Biochemist: The target is a STAS domain-containing protein from Bacillaceae.

Target sequence: MCPTKFLPQPYFRISTDFAILTVSDRSLEIYEPSGNFLDLVDWESRNKAAQLLAKKDERAEGELIMKTKDSPYALVDVSVVWDKSEGHIICLQKDHRLAELESIVEKHRLRLAETNLELLEKKEQVEKSLNEIKSLSCPFIKLTKGTALVPLFGNLDQKLIQQNEERIMHKAHDGDYEDILFDFNGVGTLTDEGVDAFIMLIKELQIMGISPSIIGIKPNHAFYLNRSPAKLDVPFLNSLSKAFKAIM

Starting minibinder sequence: GAEGEIERVKRELRRLRAIVDRATPEELRRIAEEMVELAREAYRIKQRYGVDLEELESLMFQLIIAILIQGHGLGVDVSPRMEEAIRFLKKVAN

In silico complex, binder last:
Amino acid sequence: MCPTKFLPQPYFRISTDFAILTVSDRSLEIYEPSGNFLDLVDWESRNKAAQLLAKKDERAEGELIMKTKDSPYALVDVSVVWDKSEGHIICLQKDHRLAELESIVEKHRLRLAETNLELLEKKEQVEKSLNEIKSLSCPFIKLTKGTALVPLFGNLDQKLIQQNEERIMHKAHDGDYEDILFDFNGVGTLTDEGVDAFIMLIKELQIMGISPSIIGIKPNHAFYLNRSPAKLDVPFLNSLSKAFKAIM
Amino acid sequence: GAEGEIERVKRELRRLRAIVDRATPEELRRIAEEMVELAREAYRIKQRYGVDLEELESLMFQLIIAILIQGHGLGVDVSPRMEEAIRFLKKVAN
Repeated sequence: MCPTKFLPQPYFRISTDFAILTVSDRSLEIYEPSGNFLDLVDWESRNKAAQLLAKKDERAEGELIMKTKDSPYALVDVSVVWDKSEGHIICLQKDHRLAELESIVEKHRLRLAETNLELLEKKEQVEKSLNEIKSLSCPFIKLTKGTALVPLFGNLDQKLIQQNEERIMHKAHDGDYEDILFDFNGVGTLTDEGVDAFIMLIKELQIMGISPSIIGIKPNHAFYLNRSPAKLDVPFLNSLSKAFKAIM
Repeated sequence: GAEGEIERVKRELRRLRAIVDRATPEELRRIAEEMVELAREAYRIKQRYGVDLEELESLMFQLIIAILIQGHGLGVDVSPRMEEAIRFLKKVAN
């Protein structure tokens, strides 16, 4: 028979004067040997402990600051039950287990924050790279002071214009450009949605006081635009010398 | 005569136009210098003979644009030379 020695928690059997009569092995692992239970309690908690232990005709529970081998200030949940002239105490270092859990949670939060920061940085890098790729389809090139050249590369669809229109307008405004030449030499097929989007870009530039012109028109472009119900109110420059004279 | 000088400049402009899209950065800088010299020569022809050089002006403008596009793609700054070439082109066009 091995009743209290092997209890998996710190256990103390005490006299009416709180003298320690029996301890569990777990008690010896955590607390220094002592003659009286109050000697294991920090001086600030001793009055509270004495009052707790004095409640001999009921179950009593309370939180005490106790002296352990690892810390002189351990927060311990103490339960006591009296059987006639003997008290039975269980001590539970609830704060020690909470501290371990808090440490684990903190480590996970730090790792998550690090991962989220890395993900944000990579997302910004990808967005930057995509914007650089988009600008290759419609580069904005200074031709002379006040005049820019914007070659268009690819099919004239809504996507081409949508991806580049904000950048084109921003550069046109910031550089105080008065004239913009759109070069269609690199344009493949046209779509109705693309032509409509391009017309809107042209109108926005005109509202800004900029004079857009189109150069490099091919026969298939001209045929398509001639059939379009929307009208481009800009010069189509089929003679490059005349286009250049108009800008001068 | 005037026609001989004009045709020589046209041939040189067409030659440069044919190679500009494949030019290396070093070759492009050379092409830009040649463009300025050809623009200056076109101006001399205009001053000497006072003739209409519309086709020559068109070839010059096409090459200037091609040089600027290639320079942008290669990260070569040809703008100062092309601004100079444009100044001569303006004089030719007047």

Structural biologist: All structures and binding effects here are computational predictions, not experimental measurements.

Biochemist: What does E83M do to the binder?

Structural biologist: E83, on binder helix 4, forms a salt bridge with target K142. The design is inferior by the score, so the starting sequence remains the incumbent. M83 cannot be placed reliably, but losing the charge pair is a plausible cost.

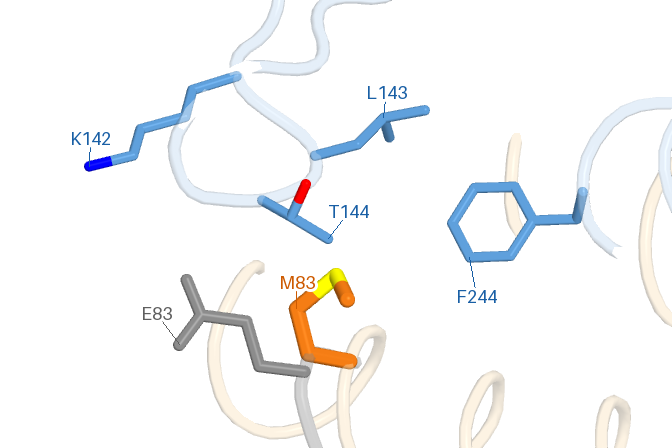
E83M beside target K142, L143 and T144, with the old side chain gray, the new one orange and target residues blue. Dashes in these pictures mark polar contacts in a single prediction; the text follows the consensus of the predictions, so the two can differ.

Biochemist: What about E54D+I69M?

Structural biologist: Both sit on helix 3, where E54 has no consistent target partner and I69 rests against target L149 and P151. The pair is expected to hurt. No dependable binding arrangement emerges, and the effects cannot be separated.

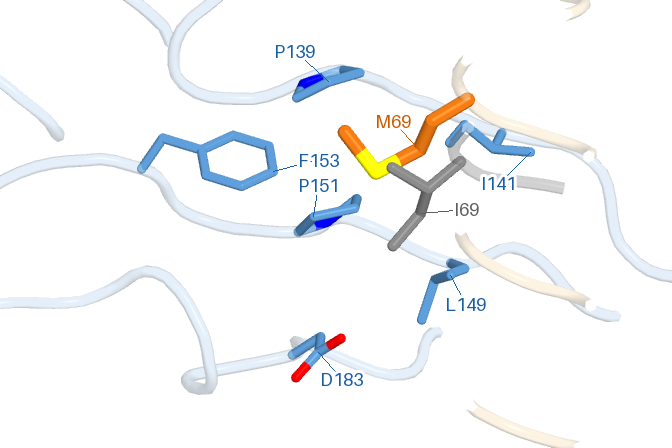
I69M near target I141, L149 and P151.

Biochemist: And I69W alone?

Structural biologist: This puts a bulky ring where isoleucine meets target L149 and P151. It is inferior to the incumbent by the score. The binder's placement is uncertain, though tryptophan may be too large for this patch.

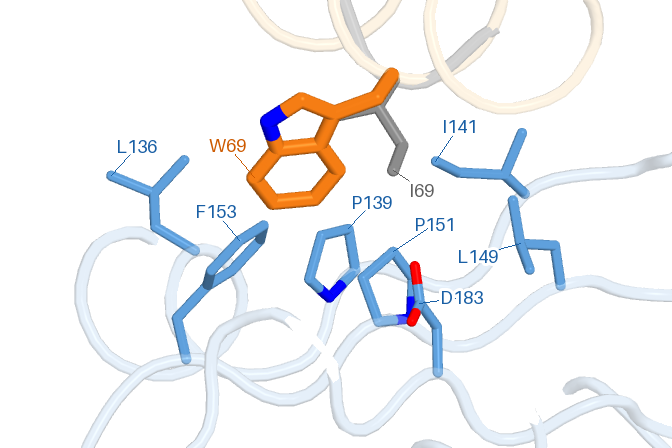
I69W overlaid on the earlier design's pose, near target I141, L149 and P151.

Biochemist: How does I65W+A93D fare?

Structural biologist: I65 on helix 3 touches target L149, while A93 on helix 4 makes no lasting contact. Together the replacements are expected to hurt. The new contacts are unresolved; added bulk, added charge or both could be responsible.

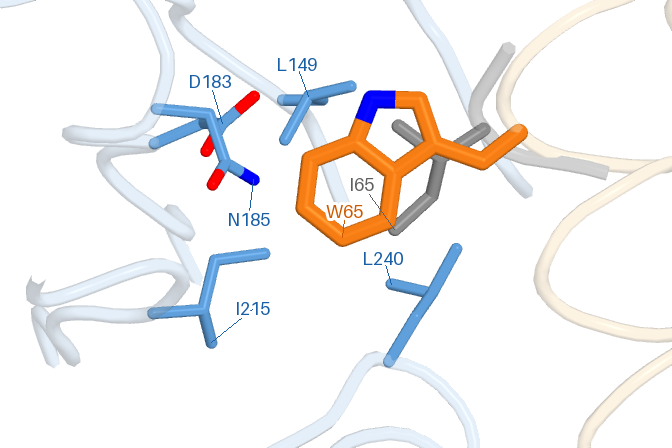
I65W near target L149, I215 and L240.

Biochemist: What happens with L89I?

Structural biologist: L89 on helix 4 lies against target F244. By the score, isoleucine is inferior. There is no trustworthy model of the complex, but branching closer to the backbone may suit the helix or the aromatic contact less well.

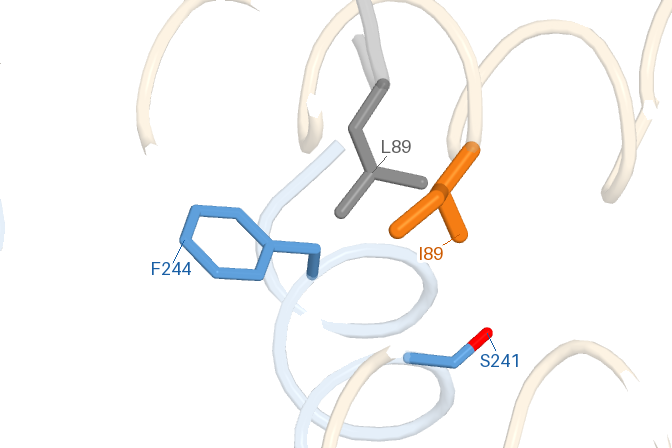
L89I near target S241 and F244.

Biochemist: And F61N+Q62I?

Structural biologist: On helix 3, F61 contacts target L143, L240 and F244, and Q62 also meets L240. This design is expected to hurt, and its bound geometry is unclear. Trading an aromatic ring for a polar amide in a greasy patch is a likely cost, although Q62I may contribute.

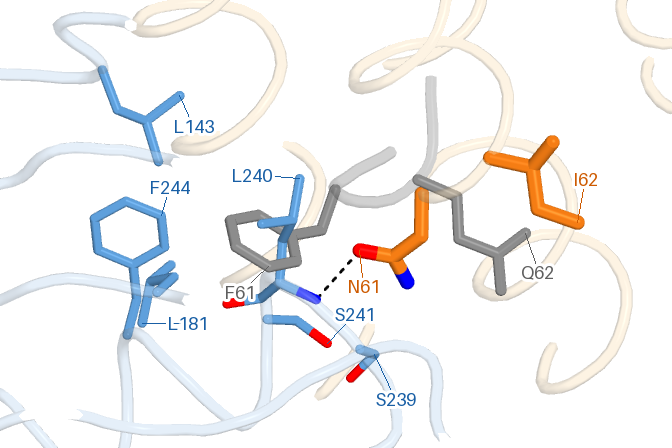
F61N+Q62I near target L143, L240 and F244.

Biochemist: What does I86M do?

Structural biologist: I86 on helix 4 leans on target L143. The replacement is inferior by the score. Flexible methionine may fit less snugly, but no reliable placement supports that guess.

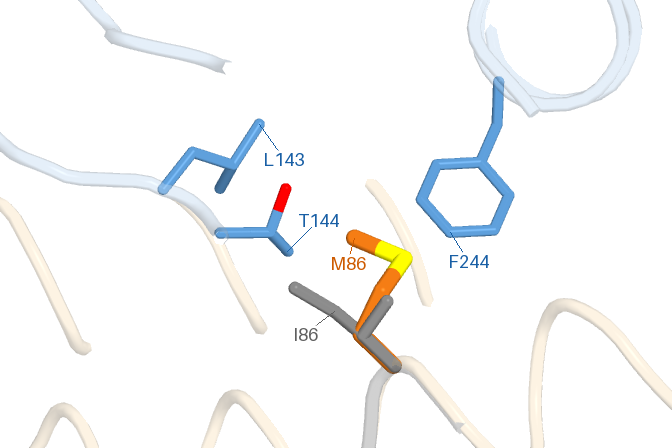
I86M overlaid on the earlier design's pose, near target L143, T144 and F244.

Biochemist: How about I69L?

Structural biologist: This reshapes the side chain touching target L149 and P151 without changing its size. It is expected to hurt, and leaves the docking uncertain. Taken with tryptophan, it suggests that isoleucine's shape matters beyond its hydrophobicity.

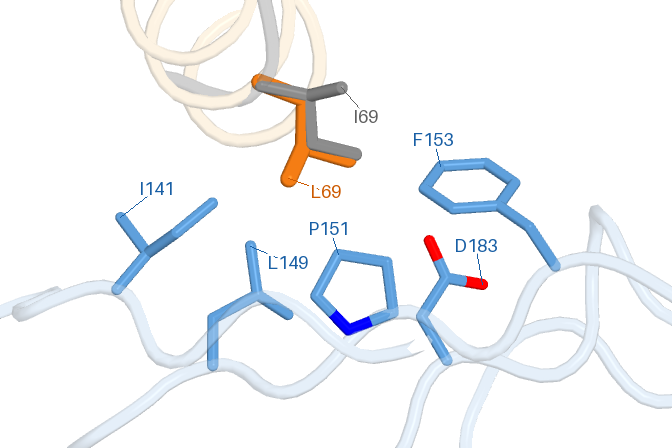
I69L overlaid on the earlier design's pose, near target I141, L149 and P151.

Biochemist: And L68S?

Structural biologist: L68 on helix 3 presses against target L143. The design is far superior by the score and becomes the incumbent. S68 only grazes target I141, L143 and L149. Elsewhere, binder E57 gains a hydrogen bond to target S241, binder I69 reaches target I141, and binder F61 exchanges target L143 for I215. A smaller side chain probably lets the helix settle better against the target.

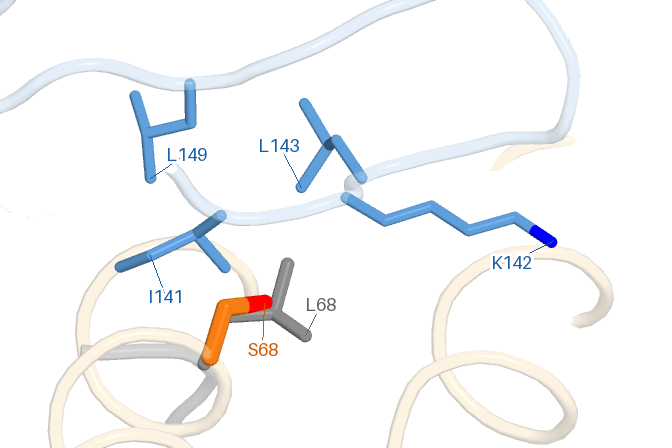
L68S near target I141, L143 and L149.

Biochemist: With S68 carried forward, what does S79Y do?

Structural biologist: S79 on helix 4 just brushes target K142 and L143. The replacement is expected to hurt greatly. The binder shifts, and Y79 meets target F153, D183 and N185, hydrogen bonding to D183. Binder A39 now touches target F244, and binder R40 and Y43 reach target M248. However, binder E57, I69 and E83 lose their respective contacts with target S241, I141 and T144. The shifted arrangement seems to sacrifice more than it gains.

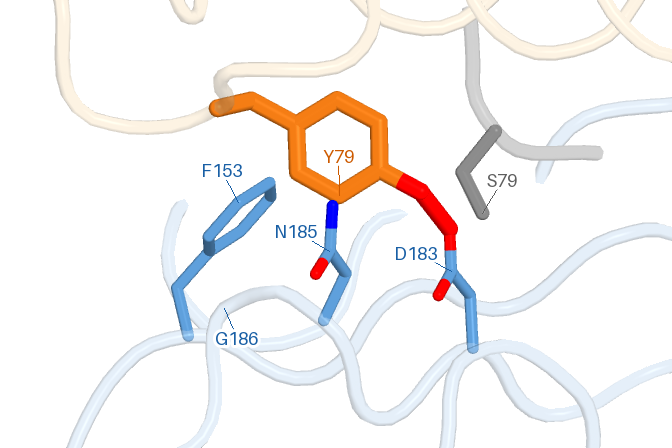
S79Y near target F153, D183 and N185, with the old binder overlaid on the new pose.

Biochemist: What about H72D?

Structural biologist: H72 on helix 3 sits against target P139 and I141. Aspartate is inferior by the score. It keeps only the I141 contact, perhaps because a short, charged side chain cannot cover proline as a ring does.

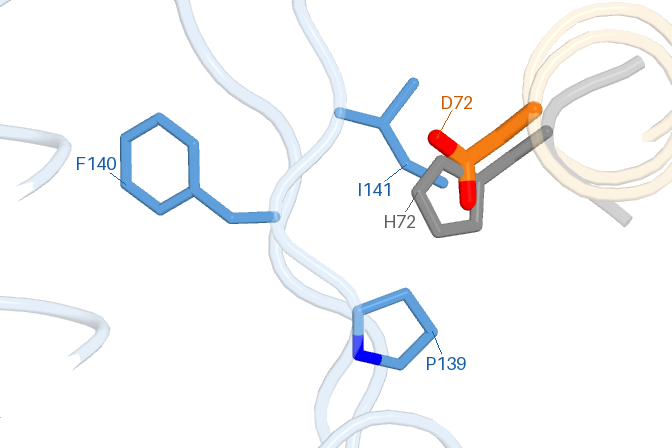
H72D near target P139, F140 and I141.

Biochemist: How does F61L fare?

Structural biologist: In the incumbent, F61 nestles among target I215, L240, A243 and F244. Leucine is expected to hurt. It retains only L240 and F244, while binder E57 loses target S241 and binder I69 loses target I141. Leucine probably underfills the pocket.

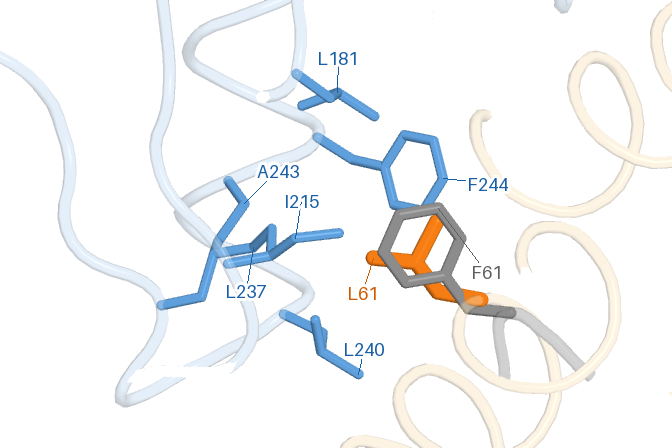
F61L near target I215, L240, A243 and F244.

Biochemist: And S68I?

Structural biologist: S68 lightly contacts target I141, L143 and L149. By the score, this design is far inferior. I68 rests on target I141 and L143, but binder E57 and I69 lose the contacts they gained with serine. Like leucine, isoleucine may prop the helix out of its preferred position.

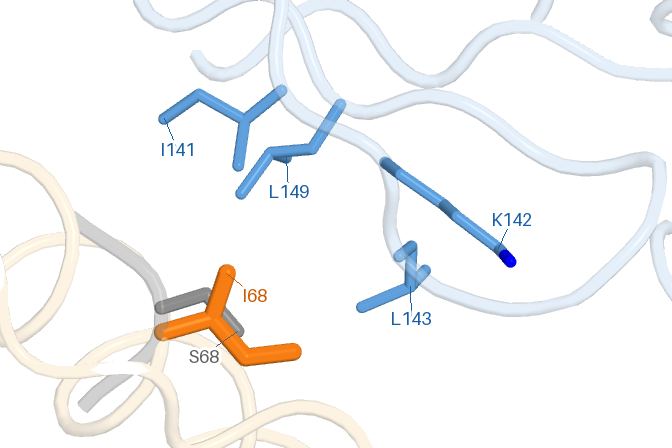
S68I near target I141, L143 and L149.

Biochemist: What happens with H72M?

Structural biologist: This removes the ring lying against target P139 and I141. It is expected to hurt considerably. No credible bound arrangement explains why, though both this result and aspartate's fit a preference for histidine's flat ring.

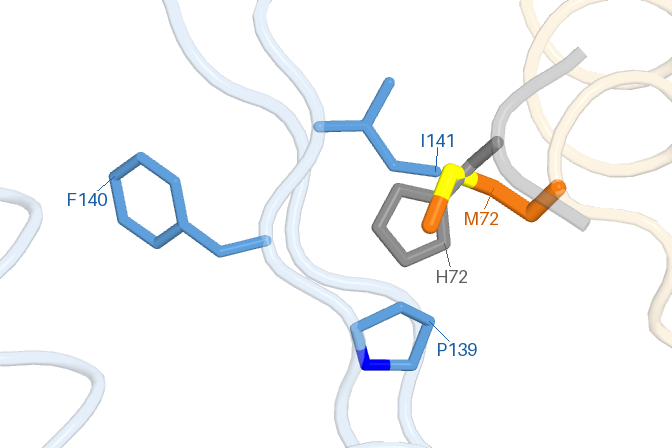
H72M near target P139, F140 and I141.

Biochemist: How about E57L+Q62S?

Structural biologist: On helix 3, E57 hydrogen bonds to target S241, and Q62 contacts target L240. The pair is superior by the score, giving a new incumbent. L57 lies against target S241 and F244, while S62 only skims L240. Binder E54 now hydrogen bonds to S241, and binder S58 to its backbone, although binder F61 loses target I215. Leucine may add hydrophobic contact while its neighbours take over the polar role, but neither replacement can be credited alone.

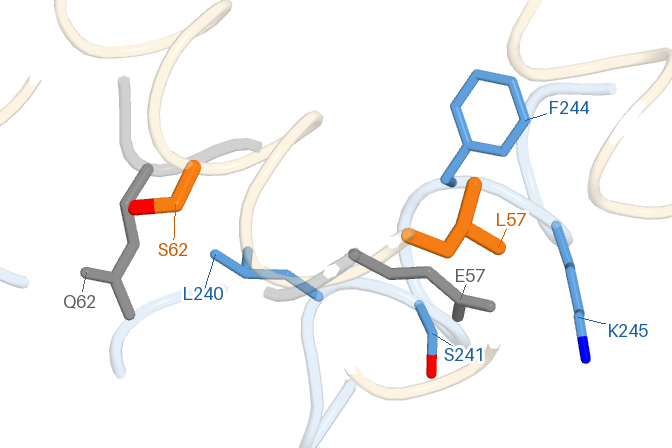
E57L+Q62S near target L240, S241 and F244.

Biochemist: What does S79Y do on this incumbent?

Structural biologist: S79 still makes only glancing contact with target K142 and L143. Here the replacement is expected to help, and it is kept. Y79 lies along target K142, L143 and T144 and hydrogen bonds to the backbone of target K145, while binder E83 gives up its T144 contact and its bond to that backbone. Perhaps the revised helix 3 holds the binder in place, letting tyrosine use the nearby surface.

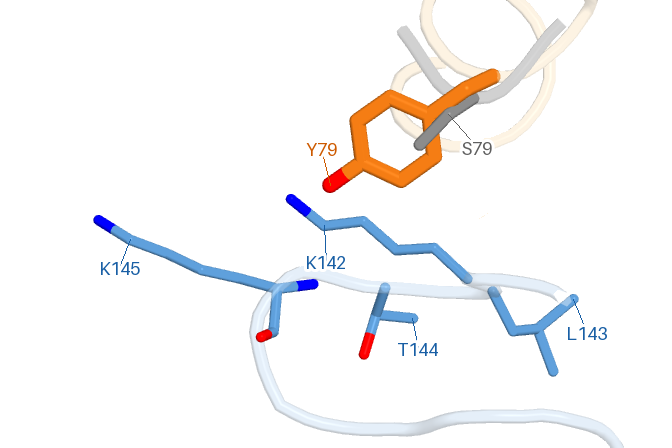
S79Y near target K142, L143, T144 and K145.

Biochemist: And I69W+L89I?

Structural biologist: Binder I69 touches target I141, L149 and P151, and binder L89 touches target F244. The design is far inferior by the score, so the incumbent stays. Its contacts cannot be assigned with confidence. Each replacement is also unfavorable alone in the starting sequence, so both may disturb the fit.

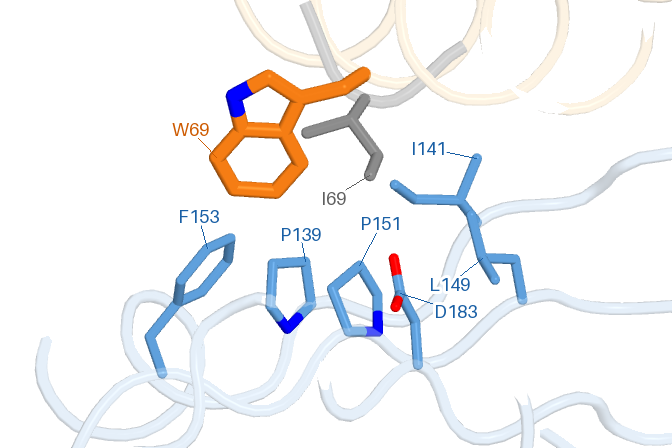
I69W near target I141, L149 and P151.

Biochemist: Which design ranks highest overall?

Structural biologist: The one carrying E57L+Q62S+L68S+S79Y. It is far superior to the start by the score, and its interface is predicted with confidence.

Its sequence: GAEGEIERVKRELRRLRAIVDRATPEELRRIAEEMVELAREAYRIKQRYGVDLEELLSLMFSLIIAISIQGHGLGVDVYPRMEEAIRFLKKVAN

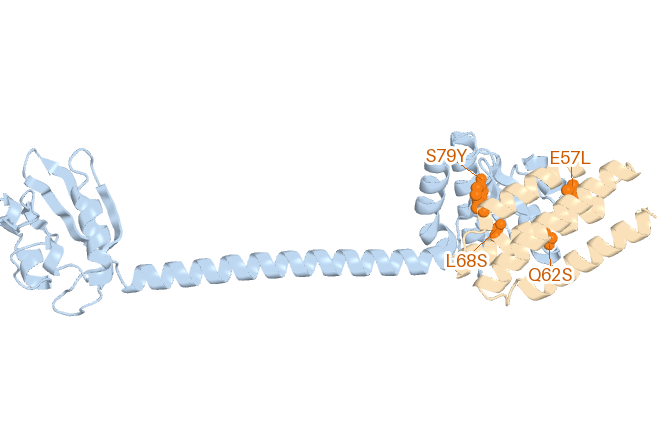
The whole final complex, with the target pale blue, the binder pale orange and side chains that differ from the start as orange spheres.

Biochemist: What does this target want from a binder?

Structural biologist: The predictions favor a closely fitted hydrophobic face on helices 3 and 4. Binder F61 supplies an aromatic ring to the pocket around target L240 and F244. Aliphatic I65 and I69 cover target L149, with I69 extending to I141 and P151, and binder H72 sets its ring against target P139. Binder L57, I86, L89, K90 and A93 gather around target F244.

At the edges, they favor polar partners: binder E54 and S58 hydrogen bond to target S241, and E54 forms a salt bridge with target K245. Tyrosine at binder position 79 is favored only in the design that also has L57 and S62.

Binder position 68 is best kept small, as serine, since leucine or isoleucine there appears to cost neighbouring contacts. The predictions also argue against removing the rings at 61 and 72, replacing E83 with methionine, or assuming that hydrophobic side chains are interchangeable at 69, 86 and 89.